Three side chains of a nanobody converge on a single proline, and that proline is the landmark of this binding site. It belongs to a HicA family toxin from Actinomycetota, the toxin half of a type II toxin-antitoxin system; the chain used here may be one domain of it. The binder is a single-domain antibody (VHH) of 118 residues, numbered sequentially along the chain.

Target: MNPVETKRIRKILKAKGCTMTQAKGSHEKWTTSGGLSDTIVAGDREQSPGLLRNIQTVFEPEFGAKWLEKELGR
Starting binder: EVQLVESGGGLVQPGGSLRLSCAASGYTVSDYPNGWYRQAPGKGREFVAAIFINGRTNYADSVKGRFTISRDNSKNTVYLQMNSLRAEDTAVYYCAAADLTRGTFDYWGQGTQVTVSS

Here is the predicted structure of the unmutated complex.
Amino acid sequence: MNPVETKRIRKILKAKGCTMTQAKGSHEKWTTSGGLSDTIVAGDREQSPGLLRNIQTVFEPEFGAKWLEKELGR
Amino acid sequence: EVQLVESGGGLVQPGGSLRLSCAASGYTVSDYPNGWYRQAPGKGREFVAAIFINGRTNYADSVKGRFTISRDNSKNTVYLQMNSLRAEDTAVYYCAAADLTRGTFDYWGQGTQVTVSS
Repeated sequence: MNPVETKRIRKILKAKGCTMTQAKGSHEKWTTSGGLSDTIVAGDREQSPGLLRNIQTVFEPEFGAKWLEKELGR
Repeated sequence: EVQLVESGGGLVQPGGSLRLSCAASGYTVSDYPNGWYRQAPGKGREFVAAIFINGRTNYADSVKGRFTISRDNSKNTVYLQMNSLRAEDTAVYYCAAADLTRGTFDYWGQGTQVTVSS
């Protein structure tokens, strides 16, 4: 995956039914309706490929294989 | 072909500890995401913990700091170490494994009862 604008990642997560809480520093914690959670770096304009792969992996048990790549290719 | 068998449940006093085991067959536990869920009487199934292929873990806020998910590749087994148990932890605990193609938690054990009572 390539770097992706933070605002686009927020839109995708909201559309998947995730909710956000502020974490310490410039991080945001995003939680799925099923209870899985991970963080993004809210202070960065873009999220790194490594962070995006981690989020895809963590939420995969709820959203399915390669779900984030599929959302980004829309 | 994938089979998951939970064990290690039982009756324990508040503040006590239990370790749940999930013996897996039909796959290698280190190659798949695995999780623990629980269901208390009159409630829906609730996420507890997950461990991912890269070793990263995820916990429900209600158990963070008290429960630890782990795996032992030599025994092909996933564990849930439960410390500082409370009455609210009383539930049937299920282990789950992801399907390789779909990625979702599709495989489930039959469950093991944990009861926390004074």

Every structure and every change in binding below is computed by a structure prediction model, not measured.

The proline is Pro61 of the target. In the starting model, binder residues Phe52 (CDR2), Thr104 and Phe105 (both CDR3) pack on it, and Phe52 also covers target Val58. Phe105 and Arg102 add backbone-to-backbone hydrogen bonds, to target Pro61 and Ala65. On the neighbouring strands, binder Arg56 pairs with target Asp38, the Asn58 side chain hydrogen-bonds to the backbone of Ser37, and framework residue Phe47 packs on Gly35 and Leu36. Framework Asp61 pairs with target Lys29, while Lys64 sits near that same lysine with a like charge.

Each variant is built on the running best, which at first is the starting binder.

### L100T

Problem: Does the L100T variant, altered in CDR3, show enhanced predicted affinity over the running best?

Solution: No, the predicted affinity is comparable, and the running best stays. Leu100 has no steady contact with the target, and neither does Thr100. The modelled pose shifts somewhat, but no contact at this position is won or lost, which fits the flat result.

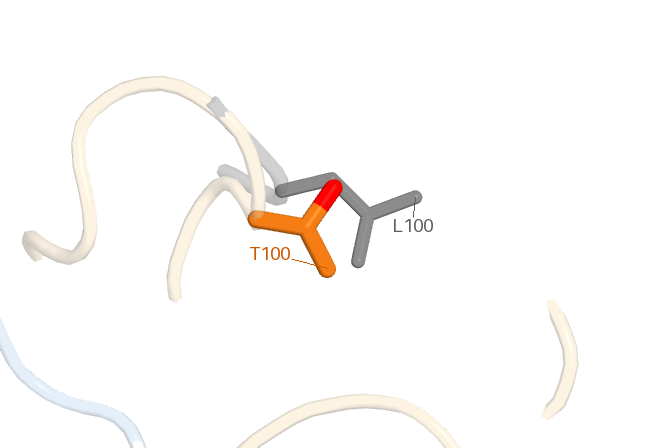
Close-up of L100T, with the old side chain in gray and the new one in orange; no target residue is near enough to be drawn in blue. Only one of the repeated predictions is pictured each time, with dashes for its possible hydrogen bonds; the discussion ignores those that don't recur across predictions.

### R102Y

Problem: Does R102Y, in CDR3, weaken or strengthen predicted binding to the target?

Solution: It weakens it, by prediction, so the mutation is dropped. Arg102 reaches target Ala65 through its backbone, not its side chain. The variant's pose is too uncertain to show whether that bond survives, and the contacts alone don't explain why a new side chain should matter here.

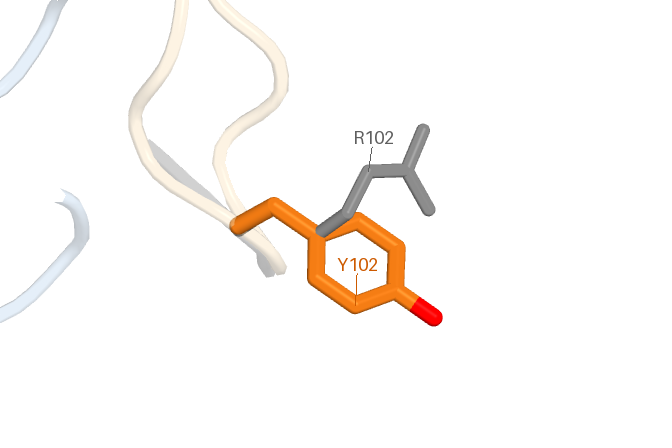
Close-up of R102Y; no target residue is near enough to be drawn.

### F52A

Problem: What is the net effect on predicted binding when the running best is altered to give the F52A variant?

Solution: A large net loss in predicted binding; the running best is kept. Phe52, in CDR2, packs on target Val58 and Pro61. Alanine is probably too small to cover that apolar surface, though the variant's own pose can't be trusted in detail.

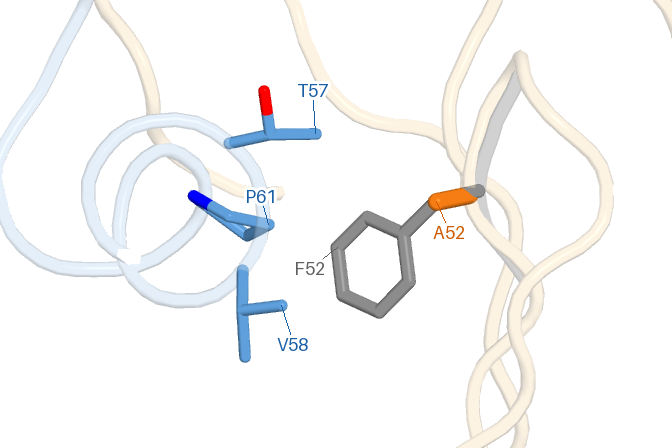
Close-up of F52A, with target residues Thr57, Val58 and Pro61.

### F52Y, N58Y and T104Y

Problem: Characterise the effect of F52Y, N58Y and T104Y, made together, on predicted binding to the target.

Solution: Strongly unfavourable: predicted binding suffers badly, and none of the three is kept. They replace the packing of Phe52 on Val58 and Pro61, the hydrogen bond from Asn58 to the Ser37 backbone, and the packing of Thr104 on Pro61. No reliable pose emerges, and the trio can't show which tyrosine does the harm.

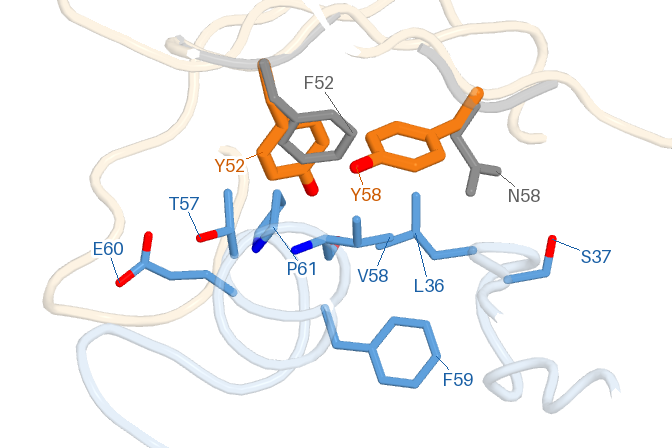
Close-up of F52Y and N58Y, with target residues including Ser37, Val58 and Pro61.

### N58M

Problem: Does N58M, in CDR2, reduce the binder's predicted affinity for the target?

Solution: No, predicted affinity seems steady, and the running best is unchanged. Asn58 gives up its hydrogen bond to the Ser37 backbone; Met58 instead packs on target Leu36, Ser37 and Val58, and Thr104 now also packs on Glu62. Apolar contact seems to make up for the lost polar one.

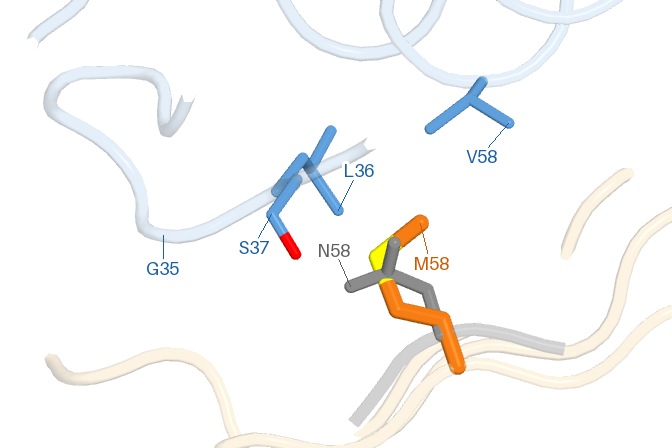
Close-up of N58M, with target residues Gly35, Leu36, Ser37 and Val58.

### F52Q

Problem: Does the F52Q variant show enhanced predicted affinity over the running best?

Solution: No, it is greatly diminished by prediction, and Phe52 stays. Glutamine is longer than alanine but polar, so it is likely a poor partner for the apolar surface of Val58 and Pro61. The model finds no dependable placement for it.

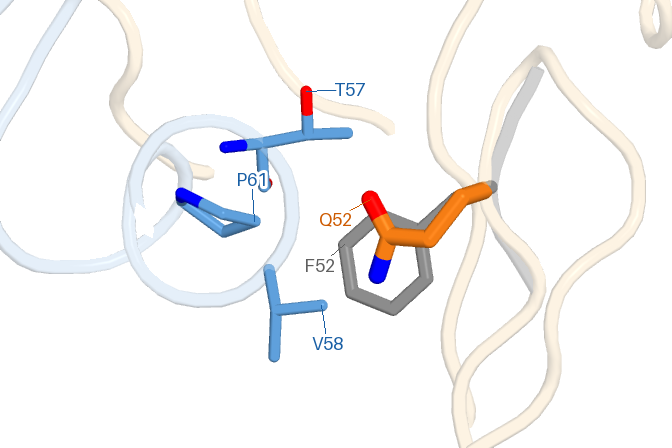
Close-up of F52Q, with target residues Thr57, Val58 and Pro61.

### F52H, T101L and F105Y

Problem: Do F52H, T101L and F105Y together weaken or strengthen predicted binding to the target?

Solution: They weaken it greatly, by prediction, and all three are set aside. Before the change, Phe52 packs on Val58 and Pro61, Thr101 only grazes Ala65, and Phe105 both packs on Pro61 and bonds to it through its backbone. The new contacts can't be read with confidence, nor can the blame be divided.

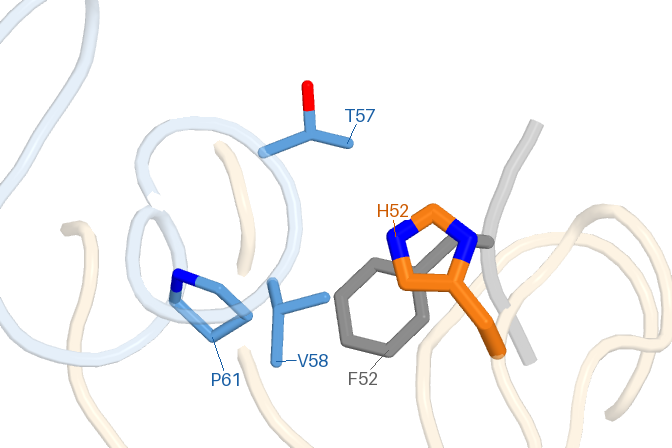
Close-up of F52H, with target residues Thr57, Val58 and Pro61.

### F52S, N58L and T104F

Problem: What is the net effect on predicted binding when the running best is altered to give the F52S, N58L and T104F variant?

Solution: A large net loss in predicted binding, so the running best stands. Serine is small and polar where Phe52 covers Val58 and Pro61, which probably contributes. N58L and T104F change two more contact positions, however, and with no trustworthy pose their shares remain unknown.

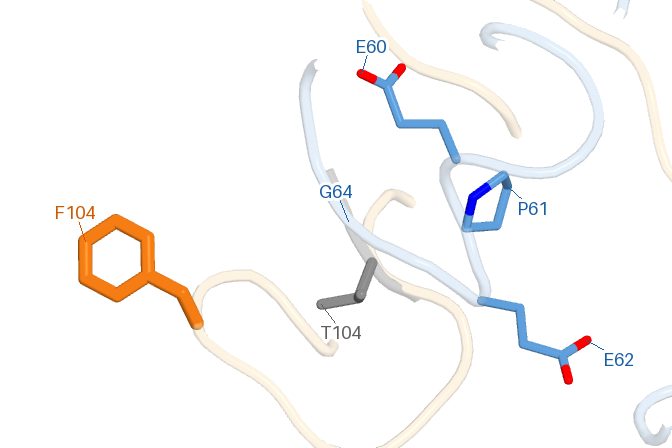
Close-up of T104F, with target residues Glu60, Pro61, Glu62 and Gly64.

### N58H

Problem: Characterise the effect of N58H on predicted binding to the target.

Solution: Unfavourable: predicted binding suffers, and Asn58 is retained. Histidine is polar, as asparagine is, yet it doesn't appear to stand in for the residue that bonds to the Ser37 backbone. The pose is too uncertain to say why.

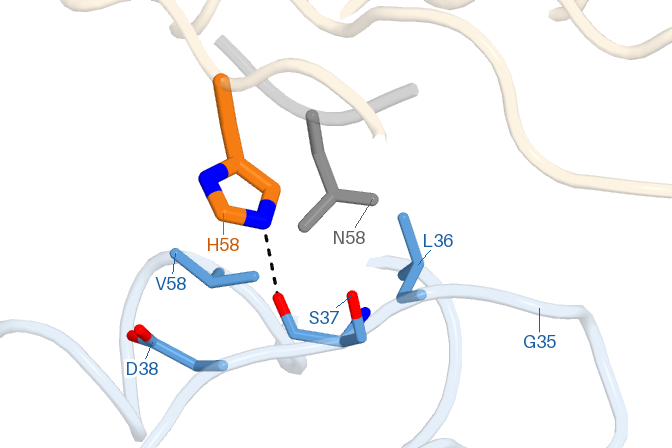
Close-up of N58H, with target residues including Leu36, Ser37 and Val58.

### G103V

Problem: Does G103V, in CDR3, reduce the binder's predicted affinity for the target?

Solution: Yes, predicted affinity seems to decrease, and Gly103 is kept. This glycine only skims target Glu60, Pro61 and Ala65. Valine adds bulk in a closely approached spot, which may disturb the fit, although the model gives no firm pose to confirm it.

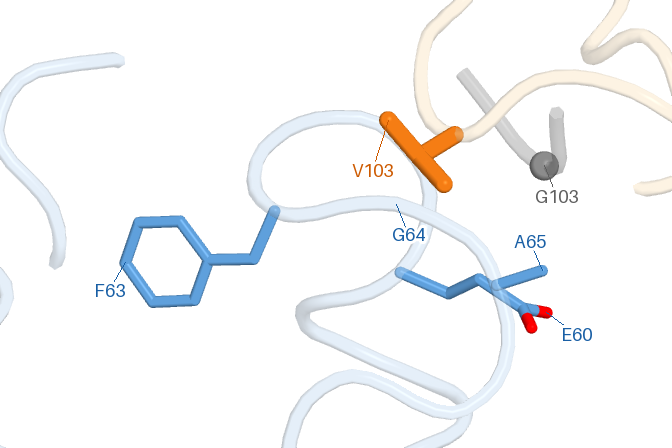
Close-up of G103V, with target residues Glu60, Phe63, Gly64 and Ala65.

### T101K

Problem: Does the T101K variant show enhanced predicted affinity over the running best?

Solution: Yes, enhanced by prediction, and T101K is carried forward in a new running best. Yet Thr101 touches target Ala65 only lightly, and Lys101 does the same. The mutation brings a positive charge, but no new contact accounts for the gain.

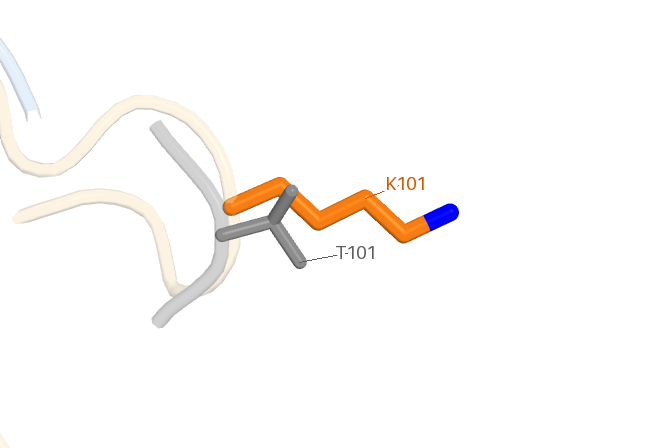
Close-up of T101K; no target residue is near enough to be drawn.

### Y32N, F52L and I53R

Problem: Do Y32N (CDR1), F52L and I53R (both CDR2), added together to the running best, weaken or strengthen predicted binding to the target?

Solution: They strengthen it, by prediction, and all three join T101K in the running best. Leu52 still packs on Val58 and Pro61, though no longer on Thr57, which Asn54 now covers. Ile53 had no steady contact; Arg53 forms a salt bridge with target Glu60, a pairing of opposite charges that plausibly helps. Residue 32 touches nothing steadily before or after. The three aren't tested apart.

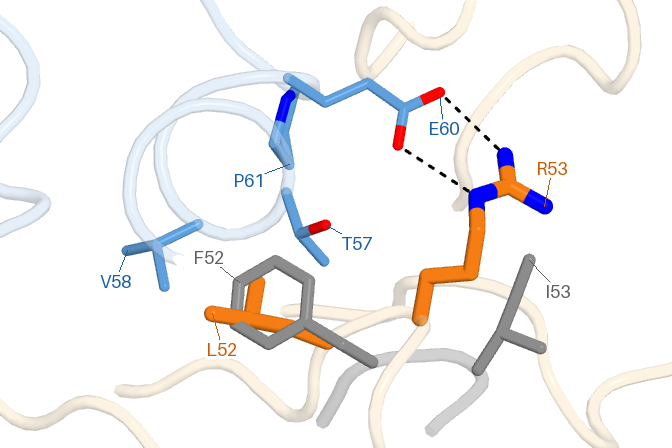
Close-up of F52L and I53R, with target residues Thr57, Val58, Glu60 and Pro61.

### N54D

Problem: What is the net effect on predicted binding when the running best is altered to give the N54D variant?

Solution: A net loss in predicted binding, so Asn54 stays. It packs on target Thr57, whereas Asp54 merely brushes Ser33 and Gly34 in a different pose. The two side chains are nearly the same size, so the added negative charge is the likelier cause.

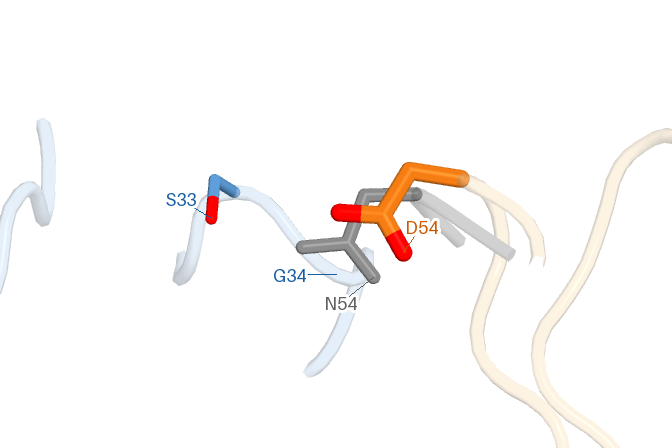
Close-up of N54D, with target residues Ser33 and Gly34.

### N58T, G103S and T104V

Problem: Characterise the effect of N58T, G103S and T104V, made together, on predicted binding to the target.

Solution: Strongly unfavourable: predicted binding suffers badly, and the running best is unchanged. The binder settles into another pose. Thr58 leaves Leu36 and Ser37 to pack on Pro61 and hydrogen-bond to its backbone, Ser103 packs on Ser37, and Val104 trades Pro61 for Val58. New contacts evidently don't guarantee a better prediction, and no single mutation can be singled out.

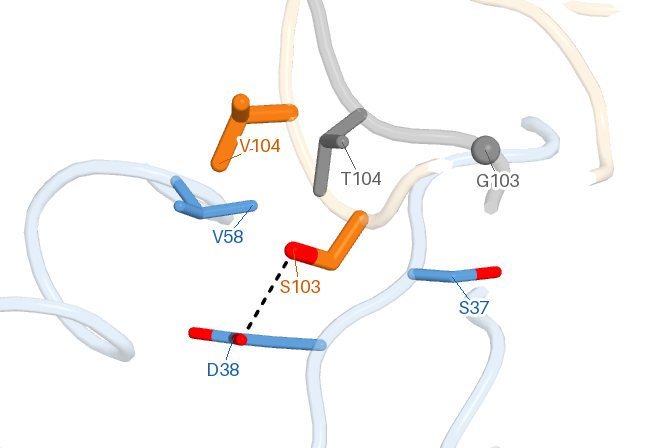
Close-up of T104V and G103S, with target residues Ser37, Asp38 and Val58.

### R56Y

Problem: Does R56Y, in CDR2, reduce the binder's predicted affinity for the target?

Solution: Yes, predicted affinity seems to decrease, and Arg56 is kept. Arg56 forms a salt bridge with target Asp38; Tyr56 finds no steady partner, and the pose changes. An uncharged side chain can't replace that ion pair, which probably explains the loss.

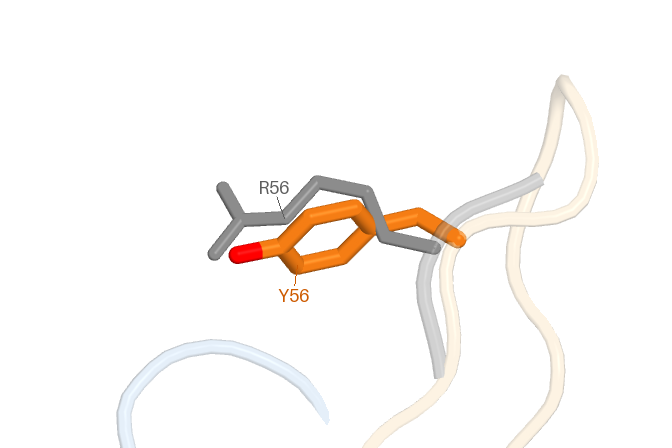
Close-up of R56Y; no target residue is near enough to be drawn.

### P33N, R56V and G103H

Problem: Does the P33N, R56V and G103H variant show enhanced predicted affinity over the running best?

Solution: No, it is greatly diminished by prediction, and nothing is carried forward. Pro33 (CDR1) packs on target Pro61, Arg56 pairs with Asp38, and Gly103 skims Glu60, Pro61 and Ala65. Valine removes the charge that Asp38 needs, a likely part of the loss, but the pose is unreliable and the mutations aren't separated.

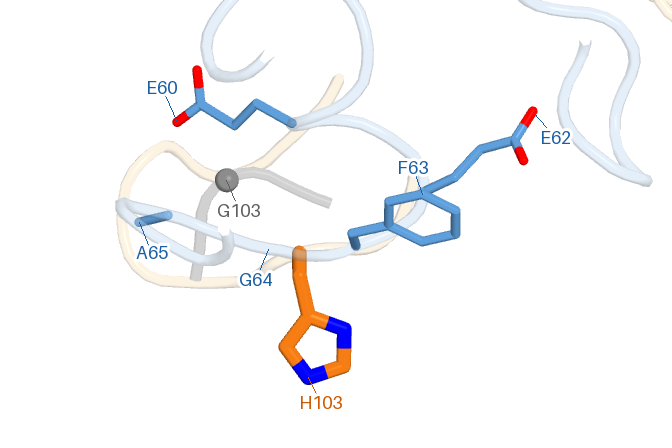
Close-up of G103H, with target residues including Glu60, Phe63 and Ala65.

### L52Y, G103V and T104F

Problem: Do L52Y, G103V and T104F together weaken or strengthen predicted binding to the target?

Solution: They weaken it greatly, by prediction, and the running best keeps Leu52, Gly103 and Thr104. Leu52 packs on Val58 and Pro61, and Thr104 on Pro61. All three replacements are bulkier, so crowding is a reasonable suspicion, but without a confident pose it stays one.

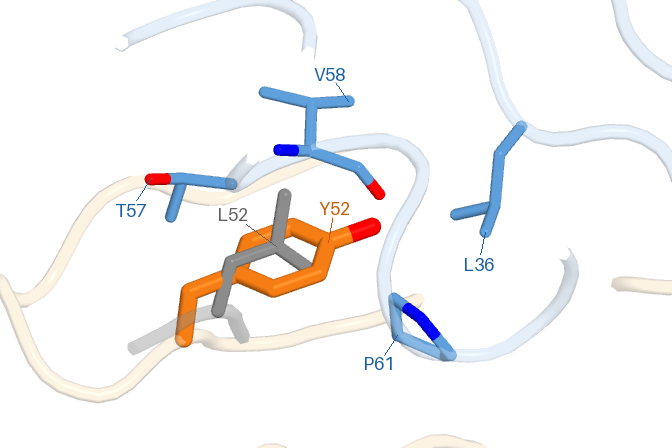
Close-up of L52Y, with target residues Leu36, Thr57, Val58 and Pro61.

### L100T on the current running best

Problem: What is the net effect on predicted binding when the running best, now carrying T101K, Y32N, F52L and I53R, is altered to give the L100T variant?

Solution: A net gain in predicted binding, and L100T is carried forward. The same mutation is neutral in the starting binder, so its effect seems to depend on its surroundings. Neither Leu100 nor Thr100 holds a steady contact with the target, and the contacts leave the gain unexplained.

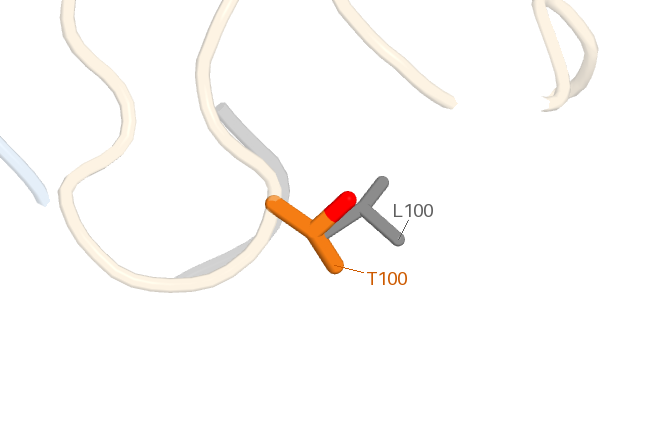
Close-up of L100T in the later running best; no target residue is near enough to be drawn.

### T104D

Problem: Characterise the effect of T104D on predicted binding to the target.

Solution: Strongly unfavourable: predicted binding suffers badly, and Thr104 stays. It packs on target Pro61, while Asp104 only grazes Ser37 and Val58 in a different pose. A charged side chain is probably ill suited to packing against proline.

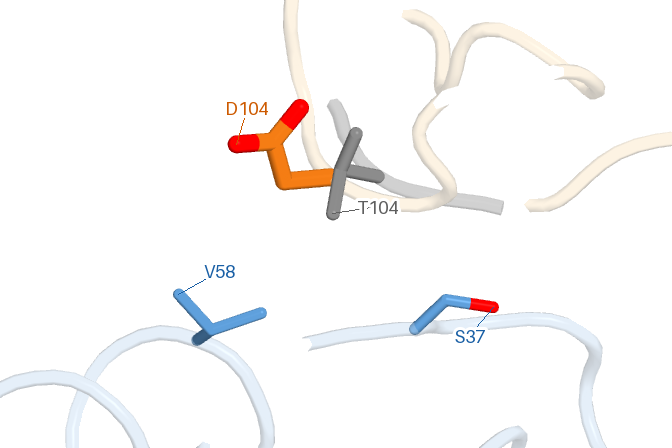
Close-up of T104D, with target residues Ser37 and Val58.

### The best design

The overall best is the last running best, carrying Y32N, F52L, I53R, L100T and T101K. Its predicted binding is far better than that of the starting binder.

Final binder: EVQLVESGGGLVQPGGSLRLSCAASGYTVSDNPNGWYRQAPGKGREFVAAILRNGRTNYADSVKGRFTISRDNSKNTVYLQMNSLRAEDTAVYYCAAADTKRGTFDYWGQGTQVTVSS

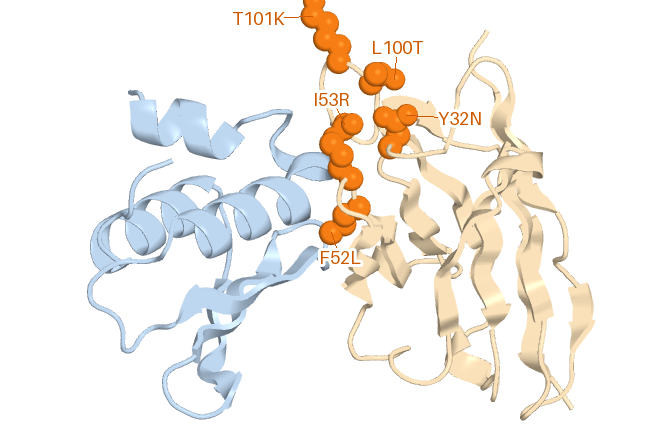
The whole final complex, with the target in pale blue, the binder in pale orange, and the side chains that differ from the start as orange spheres.

### What this target wants from a binder

The predictions favor an apolar side chain at binder position 52, against target Val58 and Pro61. Phenylalanine and leucine both serve there; alanine and glutamine alone are very costly, and tyrosine, histidine and serine appear only in combinations that fail badly.

Around that patch, they favor charges that match. Arg56 should stay to meet Asp38, and Arg53 facing Glu60 looks useful, though it arrives with two other mutations. Asn54 is better left uncharged.

Position 58 tolerates asparagine or methionine, but not histidine. In CDR3, glycine at 103 and threonine at 104 are the safest choices: valine at 103 and aspartate at 104 each hurt alone, and every combination altering either residue does badly. Arg102 is also best kept. Lys101 helps, and Thr100 helps in the later background, for reasons the contacts don't reveal.

Phe47, Asp61 and Lys64 are never varied, so their importance is untested. What to avoid, then, is polarity at 52, lost charge at 56, added negative charge at 54 or 104, and bulk at 103.